User: The target is an ACB domain-containing protein from a viral metagenome, and the starting design is a 65-residue minibinder.

Target sequence: MSTDINVIFNQAANDASKLVGKVNDDALLQVYGLYKQATVGDNNTEKPSFFNFKASKKWEAWDSLKGMSKLLAQGQYIKVIKDLIAKNNL

Starting binder: MSRRERLERIYRRKRRAINRKYERQLRRVLREGGEDVIERIDEIVDRAQDALADLRLDFFLSLFN

The two are predicted to dock like this:
């Protein structure tokens, strides 16, 4: 039976809660963007108002990954979470 | 088509090729499975990240030539 990457991905998403308060905003934005690319795919939404700085940064993080397949985004998410946990001794 | 638009199309074409290459490798690793599957995923993703970073740098530099 083949390996189900969704199981590995969901475990990584559960582990991502360990990062709250432990990593900088750029890392959290990277994690957010990969999560959206892995779960939704390409960003086809309208960019938020520039007055909403946080929403704009999240939108940009996701939009920058346009063209990346869901499968590759899942793989990247898994690696980034693993690396961030290891780097921060979590 | 402007020079920038042509360079952007080349960039997107190369990005698609990199994505497809590493997607195929991931699919093979997942199909094969095994106790080392997470390590093999990590290796493939690391190479994909390097290739995409190199492509981004090449595109950025091409805009200045």
């Amino acid at each position: 039976m083949s390996t189900d990457i969704n199981v590995i991905f969901n475990q990584a998403a559960n582990d991502a809660s360990k990062l709250v308060g432990k990593v900088n905003d750029d890392a959290l934005l990277q994690v957010y963007g990969l999560y959206k690319q892995a779960t939704v795919g390409d960003n086809n939404t309208e960019k938020p108002s520039f007055f909403n700085f946080k929403a704009s940064k999240k939108w940009e993080a996701w939009d920058s990954l346009k063209g990346m397949s869901k499968l590759l985004a899942q793989g990247q998410y898994i690696k980034v979470i693993k690396d961030l946990i290891a780097k921060n001794n979590l | 088509m402007s020079r920038r638009e042509r360079l952007e199309r080349i960039y997107r074409r190369k990005r698609r090729a990199i994505n497809r290459k590493y997607e195929r490798q991931l699919r093979r690793v997942l199909r094969e499975g095994g106790e080392d599957v997470i390590e093999r995923i990590d290796e493939i993703v690391d190479r994909a990240q390097d290739a995409l970073a190199d492509l981004r740098l090449d595109f950025f530099l091409s805009l200045f030539n």

How does this design sit on the target?

Reply: It has no reliable placement, so its contacts cannot be described. Every structure and every effect on binding discussed here comes from computation rather than experiment. Each candidate makes one or more swaps in the template, the best binder design so far.

User: What happens with Val45Ala and Ala48Ser?

Reply: They bring a large predicted gain, and this candidate becomes the template. The binder now takes a definite position. On its second helix, Ala45 rests against target Gln76 and Lys79, while Ser48 touches target Leu72 and hydrogen-bonds to Gln76. A smaller residue at 45 may let the helices approach, with the serine hydroxyl adding a polar link, but neither swap can be credited alone.

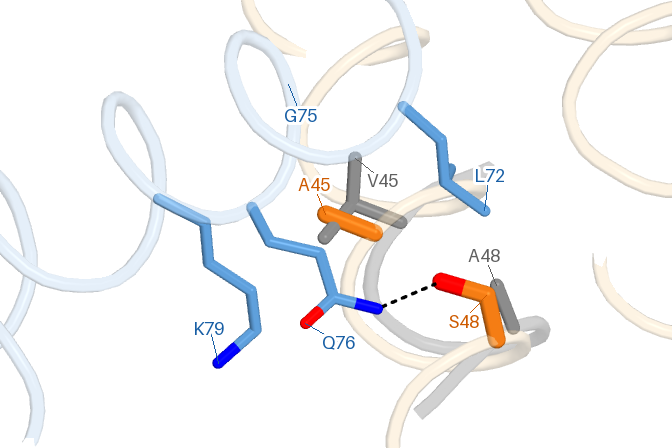
Val45Ala and Ala48Ser, with old side chains gray, new ones orange, and target Leu72, Gly75, Gln76 and Lys79 blue. The close-ups each come from a single predicted structure, whose polar contacts are dashed; the discussion ignores those that don't recur across predictions.

User: What about Gly33Tyr?

Reply: It ranks far worse, so the template stays. Binder Gly33 lies in a loop and only grazes target Met1 and Thr3; with tyrosine, the binder's placement becomes uncertain. Glycine allows backbone shapes that other residues resist, and this turn may need one.

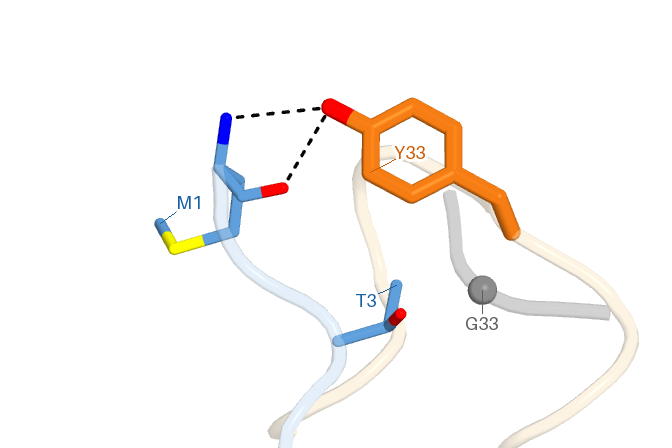
Gly33Tyr beside target Met1 and Thr3.

User: And Glu32His with Ala45Phe?

Reply: Predicted affinity decreases sharply, and the pair is dropped. Binder Glu32, ending the first helix, hardly reached target Met1, whereas Ala45 sat against target Gln76 and Lys79. No dependable arrangement remains. Crowding by the phenyl ring is a plausible cause, though the histidine could contribute.

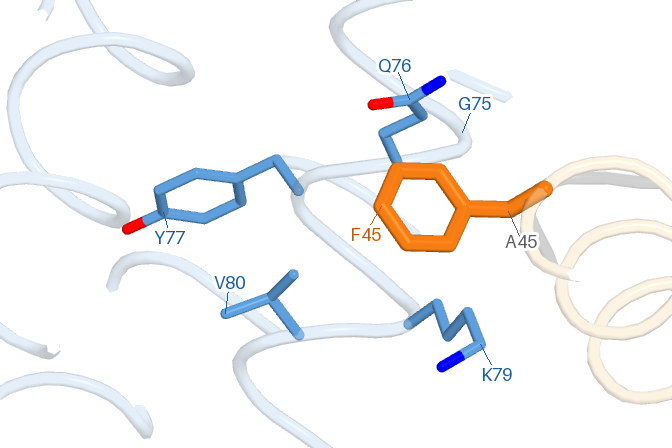
Ala45Phe laid onto the earlier design's pose, near target Gly75, Gln76, Tyr77, Lys79 and Val80.

User: How do Asp42Lys and Asp46Lys fare?

Reply: The pair is predicted to be beneficial and is carried forward. On the second helix, Asp42 put a negative charge near target Asp83; Lys42 instead forms a salt bridge with it and lies against target Lys79. Binder position 46 gives up its salt bridge to Lys79 but stays in contact. Binder Leu26 also reaches target Leu72, and Ile38 reaches target Lys82. Turning repulsion into attraction at 42 may outweigh the lost bridge.

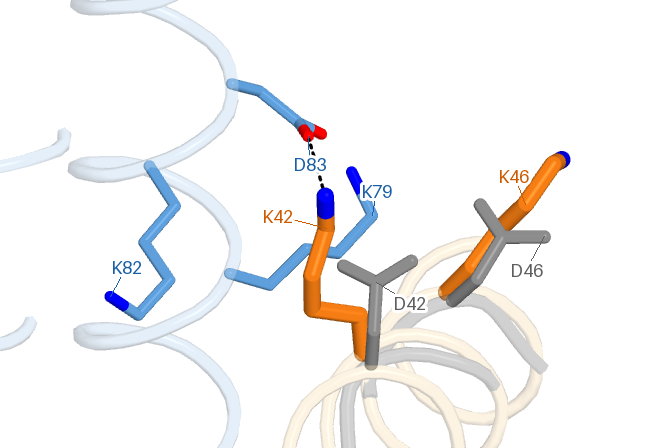
Asp42Lys and Asp46Lys with target Lys79, Lys82 and Asp83.

User: What comes of Gly33Phe with Lys46Gln?

Reply: A large predicted loss, leaving the template unchanged. Phe33 makes no lasting contact where glycine brushed the target, while Gln46 still touches target Lys79 and adds a hydrogen bond to it. These contacts explain little, so a disturbed binder loop is again a possibility.

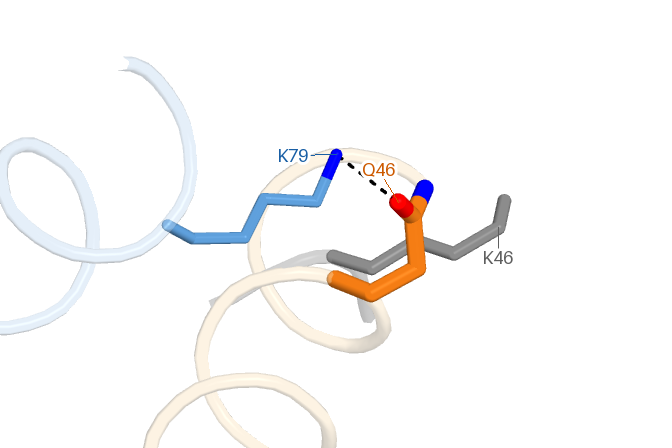
Lys46Gln next to target Lys79.

User: And Gly33Asp with Ala45Ile?

Reply: This candidate ranks far worse and is set aside. The binder no longer settles into a trustworthy position. It loses both the loop glycine and the small side chain facing target Gln76 and Lys79, and either change could be responsible.

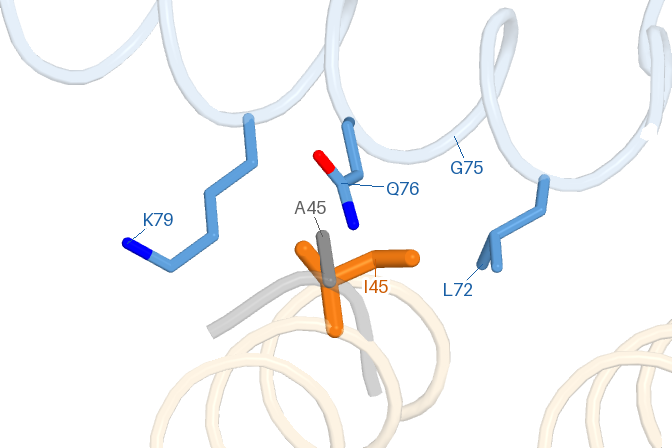
Ala45Ile among target Leu72, Gly75, Gln76 and Lys79.

User: What does Asn19Ser do?

Reply: Predicted affinity increases, and Ser19 joins the template. On the first helix, Asn19 hydrogen-bonded to the backbone of target Gly67 and touched Met68 and Leu72. Serine bonds to the backbone of target Ser69 instead, and binder Glu23 gains contact with target Leu71. The shorter polar side chain seems to fit this target loop more closely.

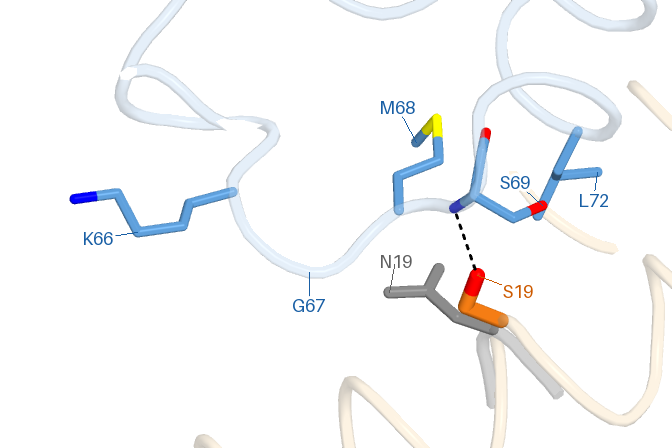
Asn19Ser with target Lys66, Gly67, Met68, Ser69 and Leu72.

User: How about Arg15Val?

Reply: It ranks better and becomes the template. Arg15, on the first helix, hydrogen-bonded to the backbone of target Lys66; valine simply rests on target Gly67. Binder Arg12 now bonds to the backbone of target Ser64 and Lys66, and binder Arg16 meets Gly67. Removing one long arginine may clear room for another to reach the loop's carbonyls.

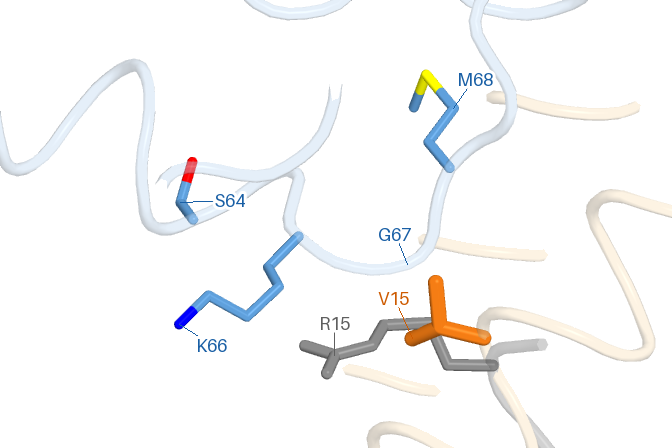
Arg15Val beside target Ser64, Lys66, Gly67 and Met68.

User: What follows from Arg12Tyr and Leu30Lys?

Reply: A predicted loss, so neither first-helix swap is kept. Tyr12 touches target Lys66 but lacks arginine's hydrogen bonds to the backbone of Asp63, Ser64 and Lys66. Leu30 had a backbone-to-backbone hydrogen bond with target Thr3 and nestled against Thr3 and Ile5; Lys30 trades these for a salt bridge to target Asp4. New contacts from binder Leu26 to target Ile5, and from binder Ile41 to Ile5 and Ile78, apparently do not compensate.

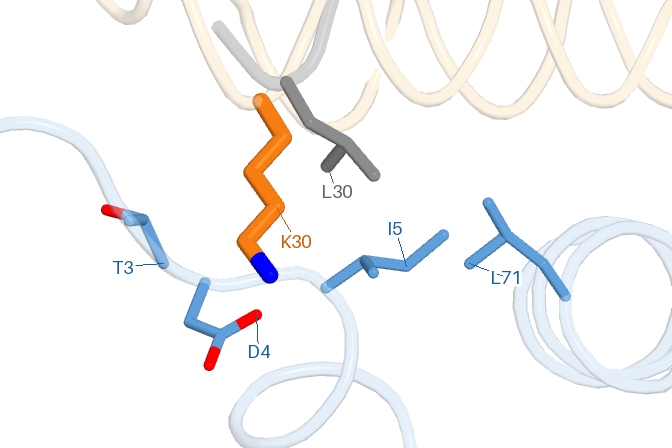
Leu30Lys with target Thr3, Asp4, Ile5 and Leu71.

User: And Arg12Glu with Val15Arg?

Reply: The pair is predicted to be strongly deleterious, and the template stands. Arg15 regains its bond to the backbone of target Lys66, but Glu12 has no stable partner, as fits a side chain unable to donate hydrogen bonds to carbonyls. Binder Glu23 gains contact with target Ser69, while Ser19 loses a hydrogen bond to that residue and binder Leu26 leaves target Leu72.

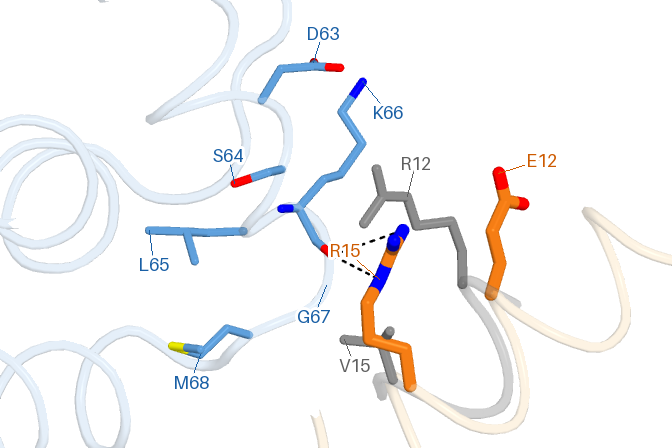
Arg12Glu and Val15Arg along target Asp63 through Met68.

User: What is the effect of Arg31Glu?

Reply: It is predicted to be neutral and is not adopted. Either side chain, late in the first helix, merely skims target Met1 and Ser2, which may be why reversing the charge matters little. Binder Leu26 loses contact with target Leu72 at no evident cost.

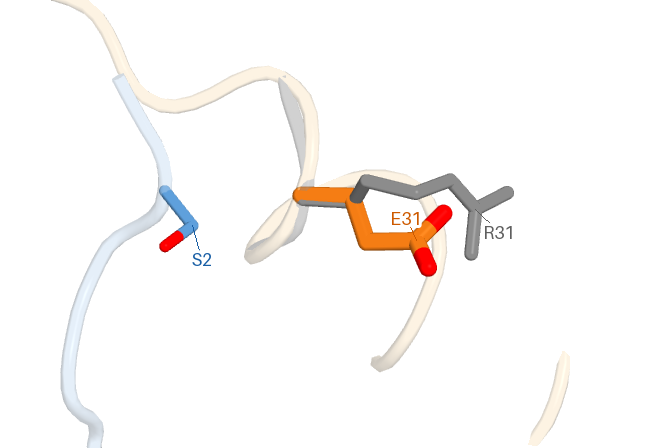
Arg31Glu near target Ser2.

User: How do Leu26Tyr and Glu32Tyr compare?

Reply: They rank far worse, and both are discarded. On the first helix, Tyr26 keeps leucine's contacts with target Leu71 and Leu72 and adds Gly75, while position 32 remains peripheral. Binder Glu23 and Ile41 gain target Ser69 and Ile78 respectively, but binder Tyr22 and Ser48 both lose Leu72. The larger ring at 26 may push its neighbours off that leucine.

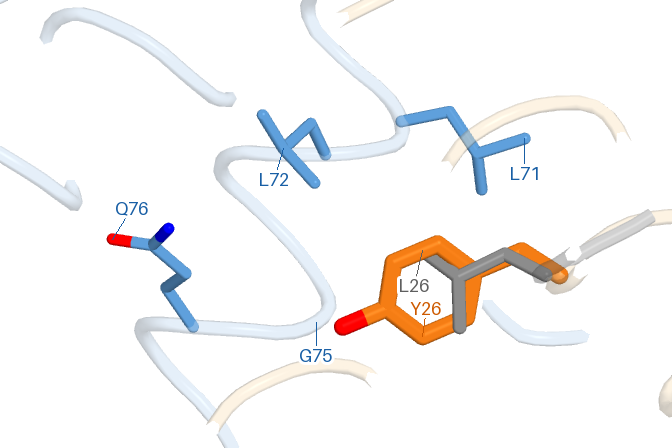
Leu26Tyr with target Leu71, Leu72, Gly75 and Gln76.

User: What about Glu23Arg with Leu52Met?

Reply: Predicted affinity decreases greatly, so the template holds. Binder Glu23 lay against target Leu71, and Leu52, on the second helix, scarcely met target Met68 and Gln76. The candidate cannot be placed reliably, and those modest contacts do not reveal why.

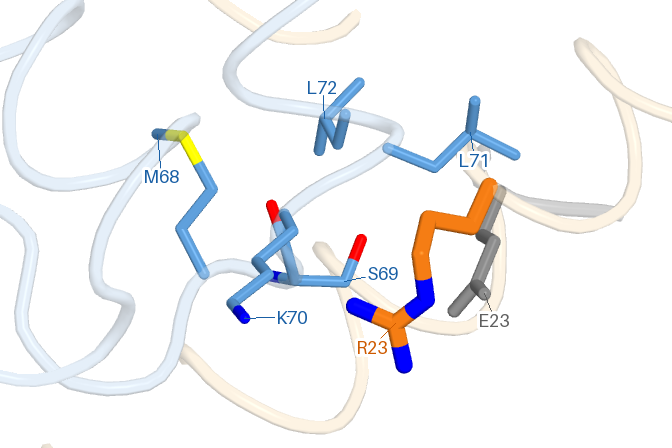
Glu23Arg laid onto the earlier design's pose, beside target Met68 through Leu72.

User: And Gln49Met?

Reply: Predicted affinity is about unchanged, and Gln49 stays. On the second helix, glutamine touches target Gln76, and methionine extends to Lys79 and Val80 as well. Touching more of the target does not necessarily improve a design.

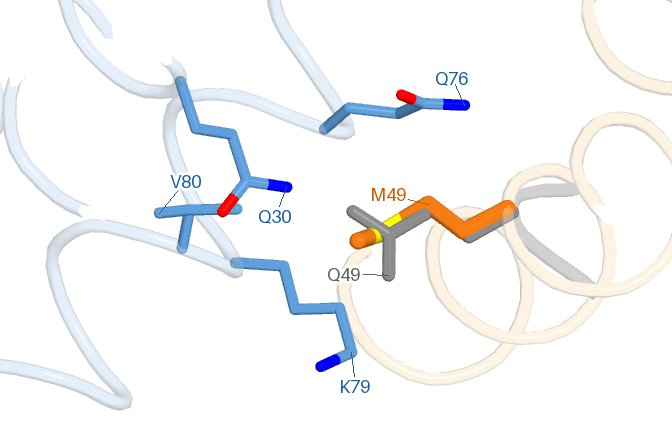
Gln49Met with target Gln30, Gln76, Lys79 and Val80.

User: What does Arg56Lys change?

Reply: The candidate ranks about the same, so the template keeps arginine. Neither residue at this second-helix position holds a contact with the target, and the positive charge is preserved.

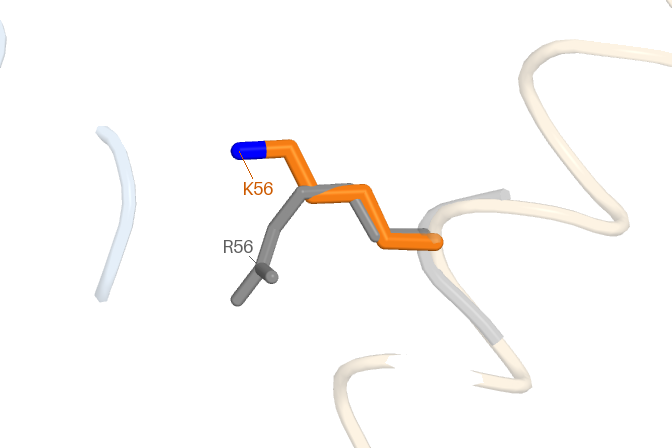
Arg56Lys, with no target residue close enough to draw.

User: How does Tyr22Leu fare?

Reply: It is predicted to be deleterious and is not kept. Both side chains reach from the first helix to target Leu72, but with leucine, binder Leu26 loses its own contact there. That contact also vanished with the neutral Arg31Glu, so the better explanation may be that the broad aromatic ring covers Leu72 more effectively.

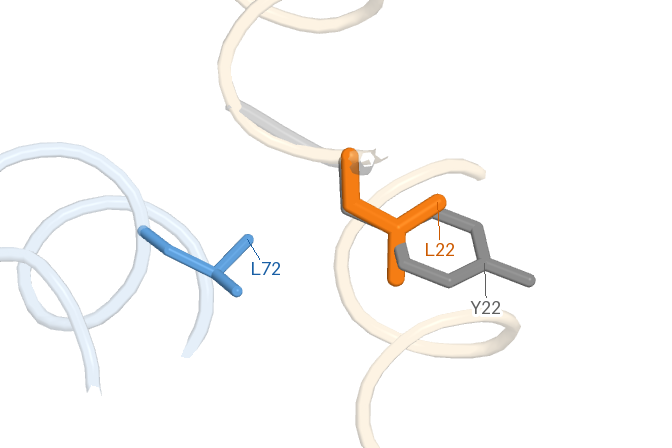
Tyr22Leu beside target Leu72.

User: What happens with Val15Arg and Ser19Ile?

Reply: They give a predicted loss, and the template is retained. Ile19 touches target Met68 and Leu72 but cannot make serine's hydrogen bonds to Ser69. Arg15 bonds to the backbone of target Ser64 and Lys66, while binder Arg12 loses those same bonds and binder Arg16 leaves target Gly67. This suggests that arginines at 12 and 15 compete for one site.

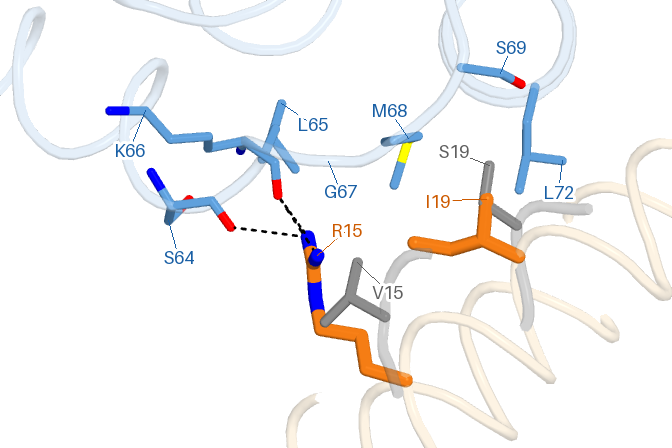
Ser19Ile and Val15Arg with target Ser64 through Ser69 and Leu72.

User: And Arg16Tyr with Ala45Leu?

Reply: This pair ranks far worse and is dropped. Tyr16 meets target Gly67 as arginine did. Leu45 exchanges alanine's fit against target Gln76 and Lys79 for contact with Gly75 and a backbone hydrogen bond to Gln76. Binder Tyr11, Val15 and Gln49 gain interactions with target Ser64, Met68 and Gln76 respectively, but hydrogen bonds disappear from binder Arg12 to target Ser64 and Lys66, and from binder Leu30 to target Thr3. Bulk at 45 may shift the whole binder, though that swap is not isolated.

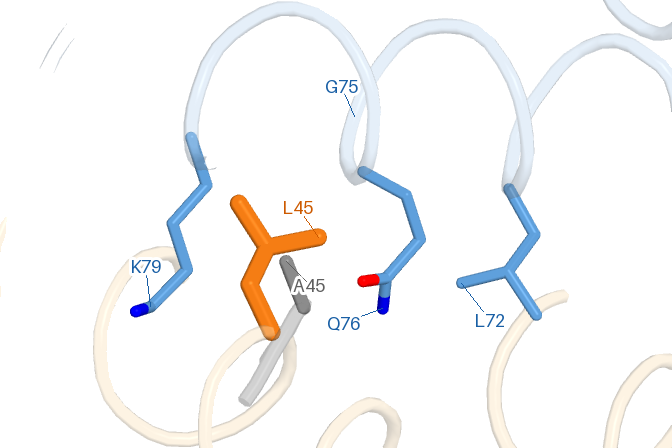
Ala45Leu among target Leu72, Gly75, Gln76 and Lys79.

User: What about Ile38Glu with Ile41Arg?

Reply: The result is a large predicted loss, and neither is adopted. On the second helix, Ile38 lay against target Ile8 and Lys82, and Ile41 against target Gly75. With both charged, the binder has no convincing placement, possibly because burying charges on this largely nonpolar patch is costly.

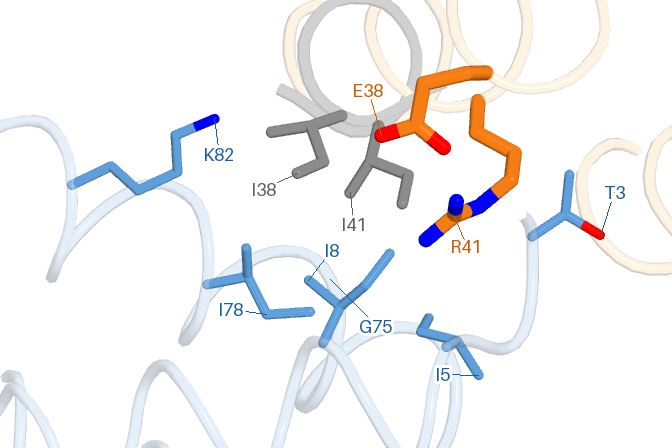
Ile41Arg and Ile38Glu with target Thr3, Ile5, Ile8, Gly75, Ile78 and Lys82.

User: Which design is best overall?

Reply: The template carrying Arg15Val, Asn19Ser, Asp42Lys, Val45Ala, Asp46Lys and Ala48Ser. It ranks far better than the start, and its interface is predicted with confidence.

Final binder: MSRRERLERIYRRKVRAISRKYERQLRRVLREGGEDVIERIKEIAKRSQDALADLRLDFFLSLFN

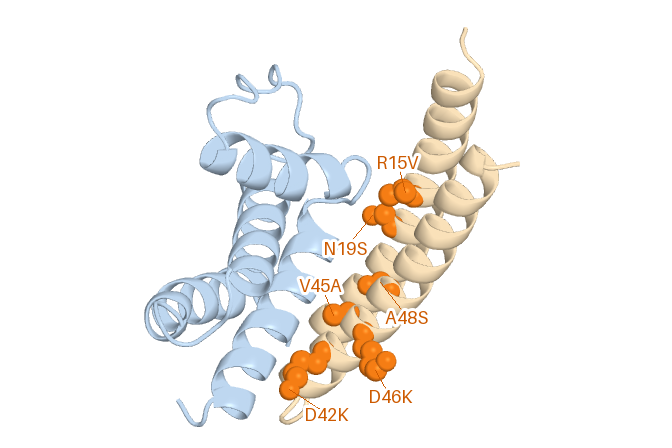
The whole final complex, with the target pale blue, the binder pale orange and side chains that differ from the start as orange spheres.

User: What does this target want from a binder?

Reply: The predictions favor two helices covering the target's helix from Leu71 to Asp83 and the loop before it. At that loop, they favor hydrogen-bond donors that reach the target backbone: a long Arg12 and a short Ser19, with a compact Val15 between them. Further along, the binder's aromatic Tyr22 and aliphatic Leu26 cover the target's Leu71 and Leu72 patch, while nonpolar Leu30, Ile38 and Ile41 meet target Ile5, Ile8 and Gly75.

On the second helix, they favor small residues facing target Gln76, namely Ala45 and a hydrogen-bonding Ser48, and a positive Lys42 opposite target Asp83. Binder positions 31, 49 and 56 tolerate the swaps tried.

The predictions argue against bulk at binder positions 45 and 26, replacing Gly33, arginine at 15, a negative charge at 12 or 42, and charges at 30, 38 and 41. Many of these preferences rest on paired swaps; those at 15, 19, 22 and 33 have the firmer support of single swaps.